# Editing a minibinder against 8-oxo-dGTP diphosphatase

Our starting design was an 89-residue minibinder that rested its second and fifth helices against 8-oxo-dGTP diphosphatase from Micrococcales. All structures and binding outcomes here were computed, with no experiment behind them.

The target: MPATIHVVAAVITRGDGILACRRNADREAGGLWEFPGGKAEAGESSAEALVREICEELGVGIHVGGLLHRGTTEVNGRLVDLECRWATLVDAAPVSSTDHDGIRWFRRDELRDVDWPEPDQPTVELLIEGAQPPVG

The starting binder: GAEERARELKKLNPLAAPLYLEAVKALKRYGIKIDADELFDFFMAIVKNEGAEEKKESLLKKIGESKVSNKSKRRVQNAIRFAYRILRQ

This is the structural model for those sequences.
Amino acid sequence: MPATIHVVAAVITRGDGILACRRNADREAGGLWEFPGGKAEAGESSAEALVREICEELGVGIHVGGLLHRGTTEVNGRLVDLECRWATLVDAAPVSSTDHDGIRWFRRDELRDVDWPEPDQPTVELLIEGAQPPVG
Amino acid sequence: GAEERARELKKLNPLAAPLYLEAVKALKRYGIKIDADELFDFFMAIVKNEGAEEKKESLLKKIGESKVSNKSKRRVQNAIRFAYRILRQ
Repeated sequence: MPATIHVVAAVITRGDGILACRRNADREAGGLWEFPGGKAEAGESSAEALVREICEELGVGIHVGGLLHRGTTEVNGRLVDLECRWATLVDAAPVSSTDHDGIRWFRRDELRDVDWPEPDQPTVELLIEGAQPPVG
Repeated sequence: GAEERARELKKLNPLAAPLYLEAVKALKRYGIKIDADELFDFFMAIVKNEGAEEKKESLLKKIGESKVSNKSKRRVQNAIRFAYRILRQ
């Protein structure tokens, strides 16, 4: 069996908007949109990994909330275990990404306007169906 | 070491300690060589509100001159800019 890669992603909300980022055109699945994040390092909790990745990628801070969705998908012969968590901004909104060539705030009814990689699709469907962060 | 410096920063601003330690880790993660005294002096300058902007620009320039990928440089520069922004609030 191929090794499983644990990836954490933040579904950052601001009002009705949900932040997503477009993969660089020259990368695997280029031009598709994804929730920003990255690999968890050994010894990191999911929240720690998300705070670090978002800070490094987008230059902003987040408050990490509860689990939205976690699932495993095969991508190019590798297993991707994608953990998507709710998040909100600490202070500033991102304007650029070290890893992406587009950043956009989507309303839920706009999520179908773009294409998403297979690992992200269950999260997108939950959002379209009206999933909300847990109270608290 | 980095832990002792973090403890000194914590006395002045509790948020500075974890941000300093993350900056130290980011430098190591991406193989970027910055003088530990210079990084510490930058964080001290922020928490003391004494000339931090000049030190920020110097660090950002040195990180940009590092012989690593542009993505690595930008990720570390983002961590430095974030610390500066948060600690000045």

Much of the site was acidic. From helix 2, binder R29 and Y30 met target E56, with R29 also reaching E41. From helix 5, binder K71 and R75 paired with target D99. Farther along, binder F82 covered an uncharged patch around target C55, and binder R85 paired with target D91.

We compared each mutant with the best design so far, which we called the reference.

## Mutant 1

The edits were L to Y at position 15, A to V at position 79 and F to V at position 82. L15 had no lasting target contact, A79 grazed target C55, and F82 lay against C55, V60 and G61.

With these edits, predicted engagement was enhanced, and this mutant became the reference. Both valines packed against target C55, with V82 also meeting G59 and V60, while Y15 stayed free. Two compact hydrophobic side chains may have suited this patch, though no edit was tested alone.

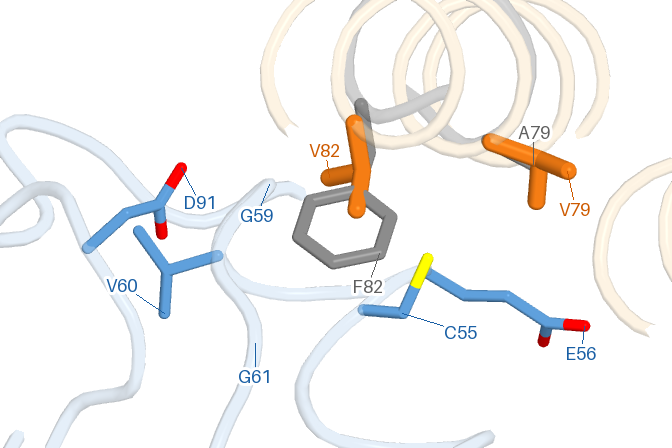
F to V at position 82 and A to V at position 79 (old side chains gray, new orange), with target C55, G59 and V60 in blue. In every panel, a dashed line is a polar contact in that particular model; the text follows the consensus of the predictions, so the two can differ.

## Mutant 2

Next came Y to L at position 30, R to Q at position 74 and Q to K at position 89. Y30 had hydrogen-bonded to target E56, R74 had brushed E56 and T98, and Q89 had brushed D91.

Per the model, binding moved sharply downward. Q74 rested on target T98, but L30 and K89 found no partner. Losing the tyrosine's hold on E56 was a plausible cause.

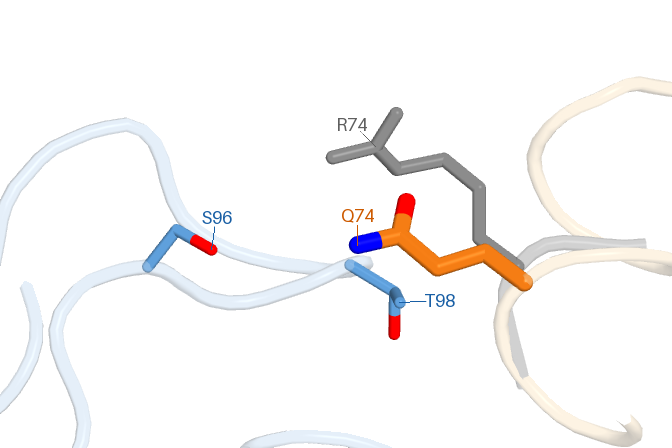
R to Q at position 74, with target S96 and T98.

## Mutant 3

The only edit was R to N at position 75. The arginine had formed salt bridges with target E53, E56, E57 and D99.

Benchmarked against the reference, this mutant ranked lower for predicted binding. N75 still touched target E56 and hydrogen-bonded to T98, but the salt bridges vanished, suggesting that this acidic cluster favored a positive charge.

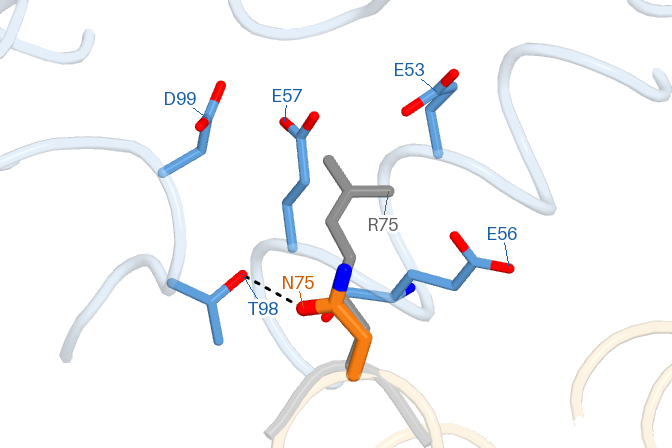
R to N at position 75, with target E53, E56, E57 and D99.

## Mutant 4

This mutant combined R to N at position 29, Y to V at position 30 and R to Q at position 75. Each old residue had engaged target E56.

The edits seemed to diminish modelled affinity greatly, and the binder could not be placed reliably. Removing positive charges and the tyrosine together probably left the acidic surface poorly matched.

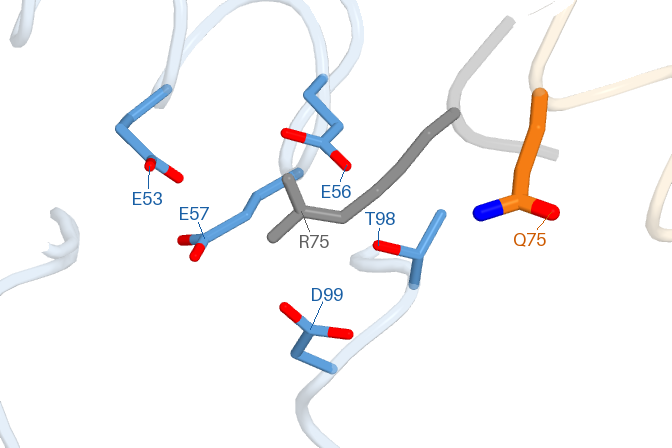
R to Q at position 75, with target E56, E57 and D99.

## Mutant 5

Here we had R to Q at position 75, R to L at position 85 and I to A at position 86. R75 had faced the acidic cluster, R85 had held target D91 and the G59 backbone, and I86 had grazed D91.

The combination was predicted to be highly detrimental to binding. No trustworthy arrangement emerged, perhaps because helix 5 lost charged anchors at two separate places.

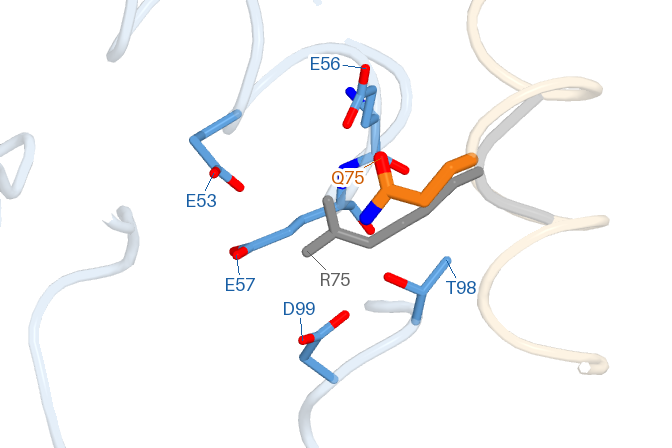
R to Q at position 75, overlaid on the reference pose, with target E56 and D99.

## Mutant 6

The edits were Y to D at position 30, K to L at position 71 and V to I at position 82. The old residues had contacted target E56, D99 and the C55 patch, respectively.

Expected engagement was severely impaired, and the binder's placement was uncertain. An aspartate near target E56 could have been repelled, and leucine could not pair with D99. The isoleucine's own effect remained unknown.

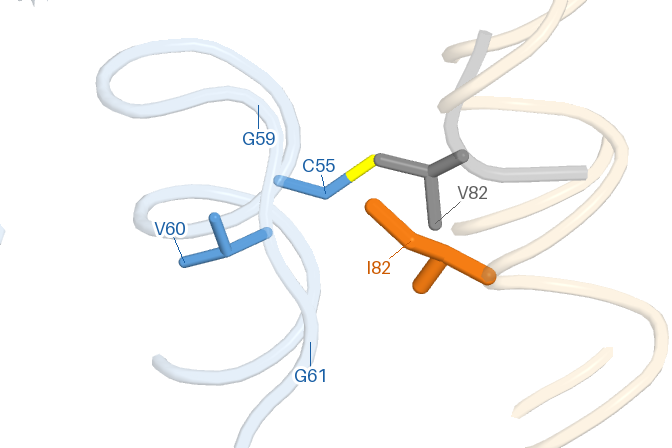
V to I at position 82, with target C55, G59 and V60.

## Mutant 7

This mutant carried R to H at position 85. The arginine had formed a salt bridge with target D91, touched A92 and hydrogen-bonded to the G59 backbone.

Computed binding moved neither up nor down appreciably, so the reference stayed. H85 packed against target D91 and hydrogen-bonded to it, apparently an adequate substitute.

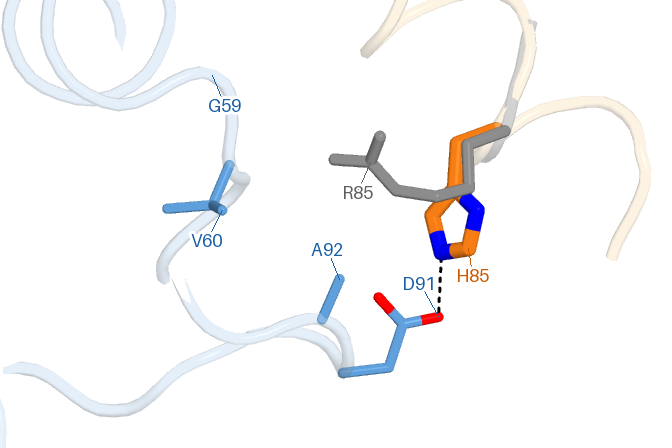
R to H at position 85, with target G59, D91 and A92.

## Mutant 8

The edit was E to A at position 22, in helix 2, where the glutamate had made no consistent target contact.

Against the reference, this mutant ranked far lower for predicted binding. A22 only skimmed target R52 and E56. The binder shifted, its R29 leaving target E41 and its K10 reaching target E48. The old residue's contacts did not explain this result.

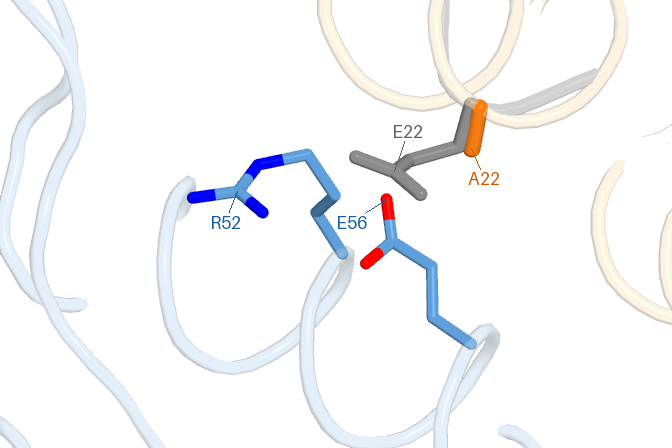
E to A at position 22, with target R52 and E56 and the reference overlaid on the new pose.

## Mutant 9

Next were R to E at position 29, R to K at position 75 and V to W at position 82. R29 had paired with target E41 and E56, R75 with the acidic cluster, and V82 had covered the C55 patch.

Together they seemed to diminish computed affinity steeply. K75 kept a salt bridge to target D99 and W82 still covered C55, but E29 sat beside target E41 and E56. That repulsion was a likely contributor.

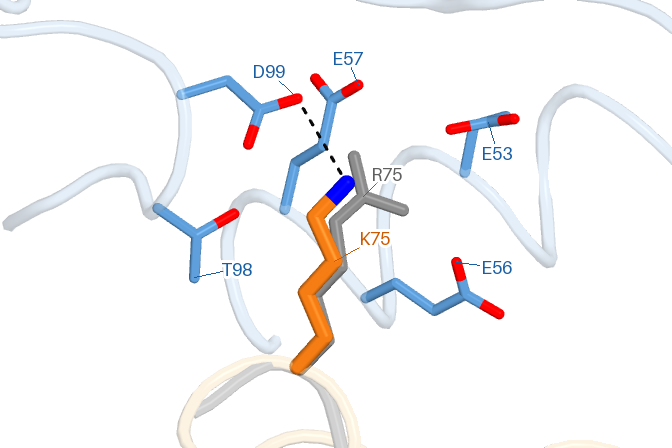
R to K at position 75, with target E56, T98 and D99.

## Mutant 10

Now R to K at position 75 came alone. Besides bridging to the acidic cluster, the arginine had sat near the positively charged target R52.

The edit was predicted to be beneficial for binding, and it joined the reference. K75 lay against target E56 and T98 and kept only the D99 salt bridge. Retaining a positive charge while avoiding R52 may have outweighed the lost pairings. In hindsight, this pointed to the other edits in mutant 9 as the trouble.

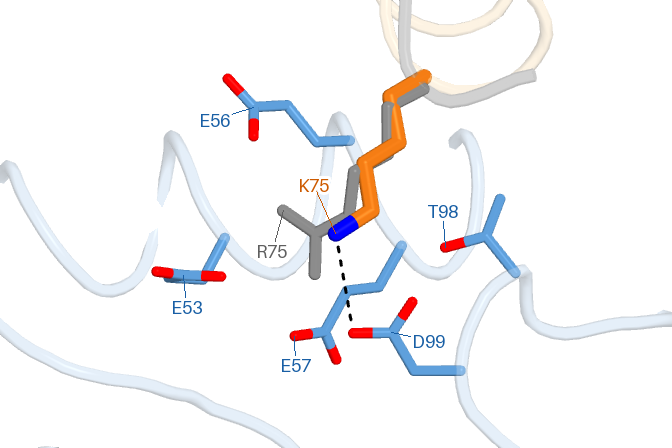
R to K at position 75, with target E53, E56, E57 and D99.

## Mutant 11

The edits were A to M at position 26, R to M at position 29 and K to F at position 71. A26 had lacked a partner, while R29 had paired with target E41 and E56, and K71 with target D99.

Predicted engagement was badly impaired. Neither methionine held the target, F71 leaned on target T98, and binder Y30 lost target E56. Hydrophobic side chains apparently could not replace the salt bridges.

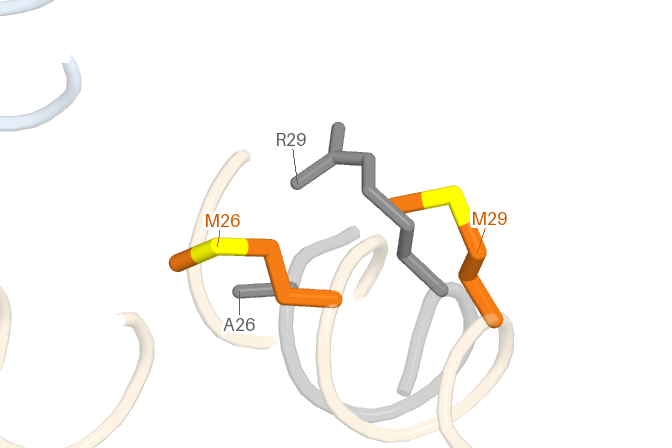
R to M at position 29 and A to M at position 26, with the reference overlaid on the new pose.

## Mutant 12

This mutant had K to S at position 75, where lysine had touched target E56 and T98 and paired with D99.

Per the model, binding moved far downward. S75 retained only contact with target E56. Serine, short and neutral, presumably failed to supply the reach and charge that D99 called for.

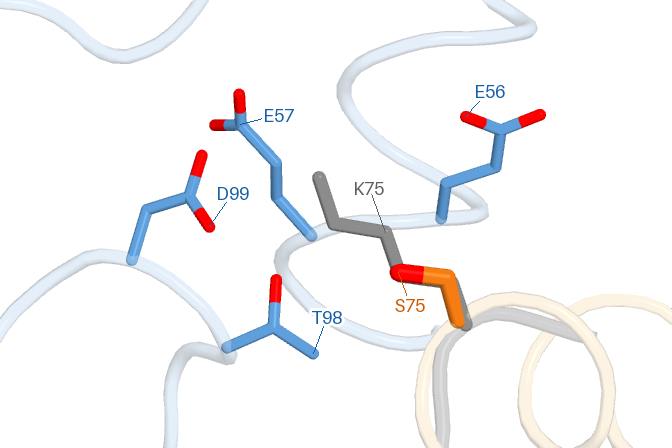
K to S at position 75, with target E56, T98 and D99.

## Mutant 13

Here came E to F at position 22, R to Y at position 29 and Q to H at position 89. In this reference, E22 had rested on target R52, R29 had bridged to E41 and E56, and Q89 had skimmed V90 and D91.

The mutant ranked far below the reference for modelled binding. F22 packed against target R52 and C55, but Y29 merely grazed target E41, as H89 did D91. The added aromatic packing seemingly could not repay the lost salt bridges.

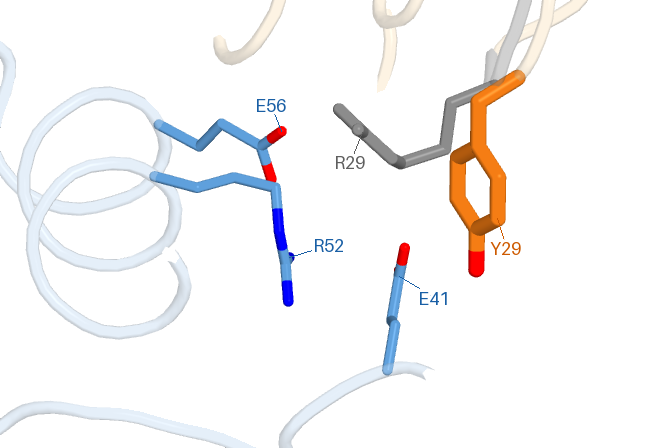
R to Y at position 29, with target E41, R52 and E56.

## Mutant 14

The edit was N to E at position 70, a helix 5 residue without a regular target partner.

It seemed to leave predicted affinity essentially intact, and was not carried forward. E70 also stayed clear of the target, probably explaining why its negative charge was tolerated.

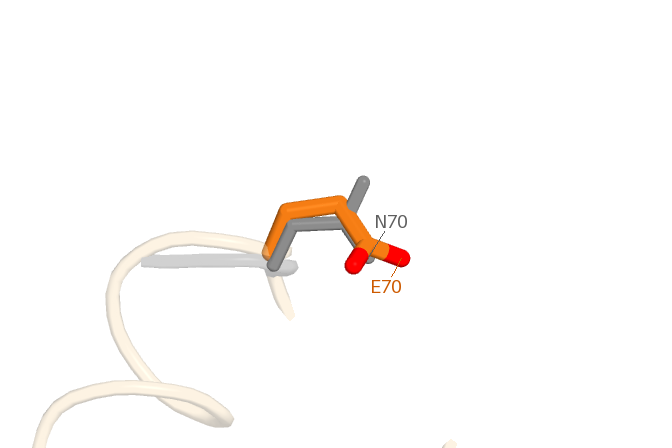
N to E at position 70, with no target residue near enough to draw.

## Mutant 15

This mutant joined R to N at position 74, K to L at position 75 and I to T at position 86. R74 had contacted target S96 and T98, K75 had paired with D99, and I86 had touched V90.

The set was predicted to be strongly detrimental to binding. T86 kept target V90, but N74 and L75 disengaged, the binder shifted, and its R29 lost its salt bridges. Losing the charge at position 75 likely contributed again.

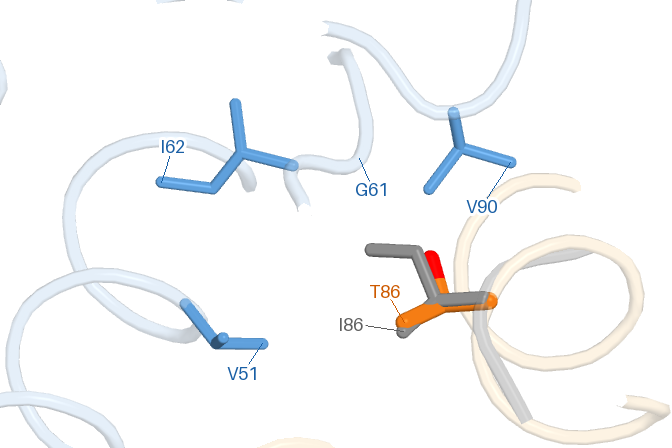
I to T at position 86, with target V51, I62 and V90 and the reference overlaid on the new pose.

## Mutant 16

The edits were A to I at position 26, Y to L at position 30 and Q to H at position 89. A26 had been unengaged, Y30 had held target E56, and Q89 had brushed V90 and D91.

Expected engagement was impaired. I26 scarcely reached target E56, L30 and H89 had no stable partners, and binder R29 lost its salt bridges. New contacts around target E48 apparently did not compensate.

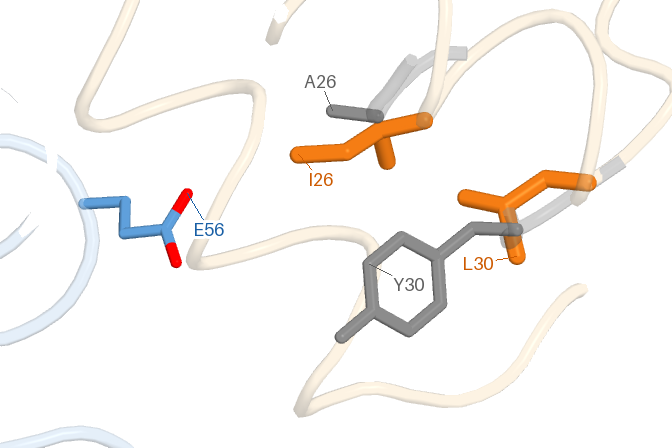
Y to L at position 30 and A to I at position 26, with target E56 and the reference overlaid on the new pose.

## What the predictions favored

Mutant 10 was the best design, surpassing the start in predicted binding. It carried L to Y at position 15, R to K at position 75, A to V at position 79 and F to V at position 82.

Its sequence: GAEERARELKKLNPYAAPLYLEAVKALKRYGIKIDADELFDFFMAIVKNEGAEEKKESLLKKIGESKVSNKSKRKVQNVIRVAYRILRQ

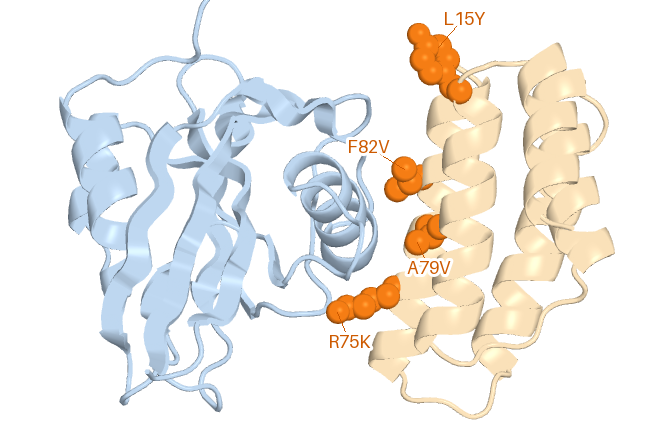
The final complex, with the target pale blue, the binder pale orange and side chains changed from the start as orange spheres.

The predictions favored positive charges facing the target's acids. The clearest case was binder position 75, where lysine beat arginine and both beat the neutral residues tried. Binder R29, Y30 and K71 also looked worth keeping, although they changed only in combinations, and the unedited N78 held the backbone of target E56.

At the target's C55 patch, the favored design had compact hydrophobic residues at binder positions 79 and 82. Position 85 accepted arginine or histidine, both able to make polar contact with target D91.

The models argued against removing binder E22, placing acids at positions 29 or 30, and trading the charged anchors at 29, 71 and especially 75 for neutral side chains.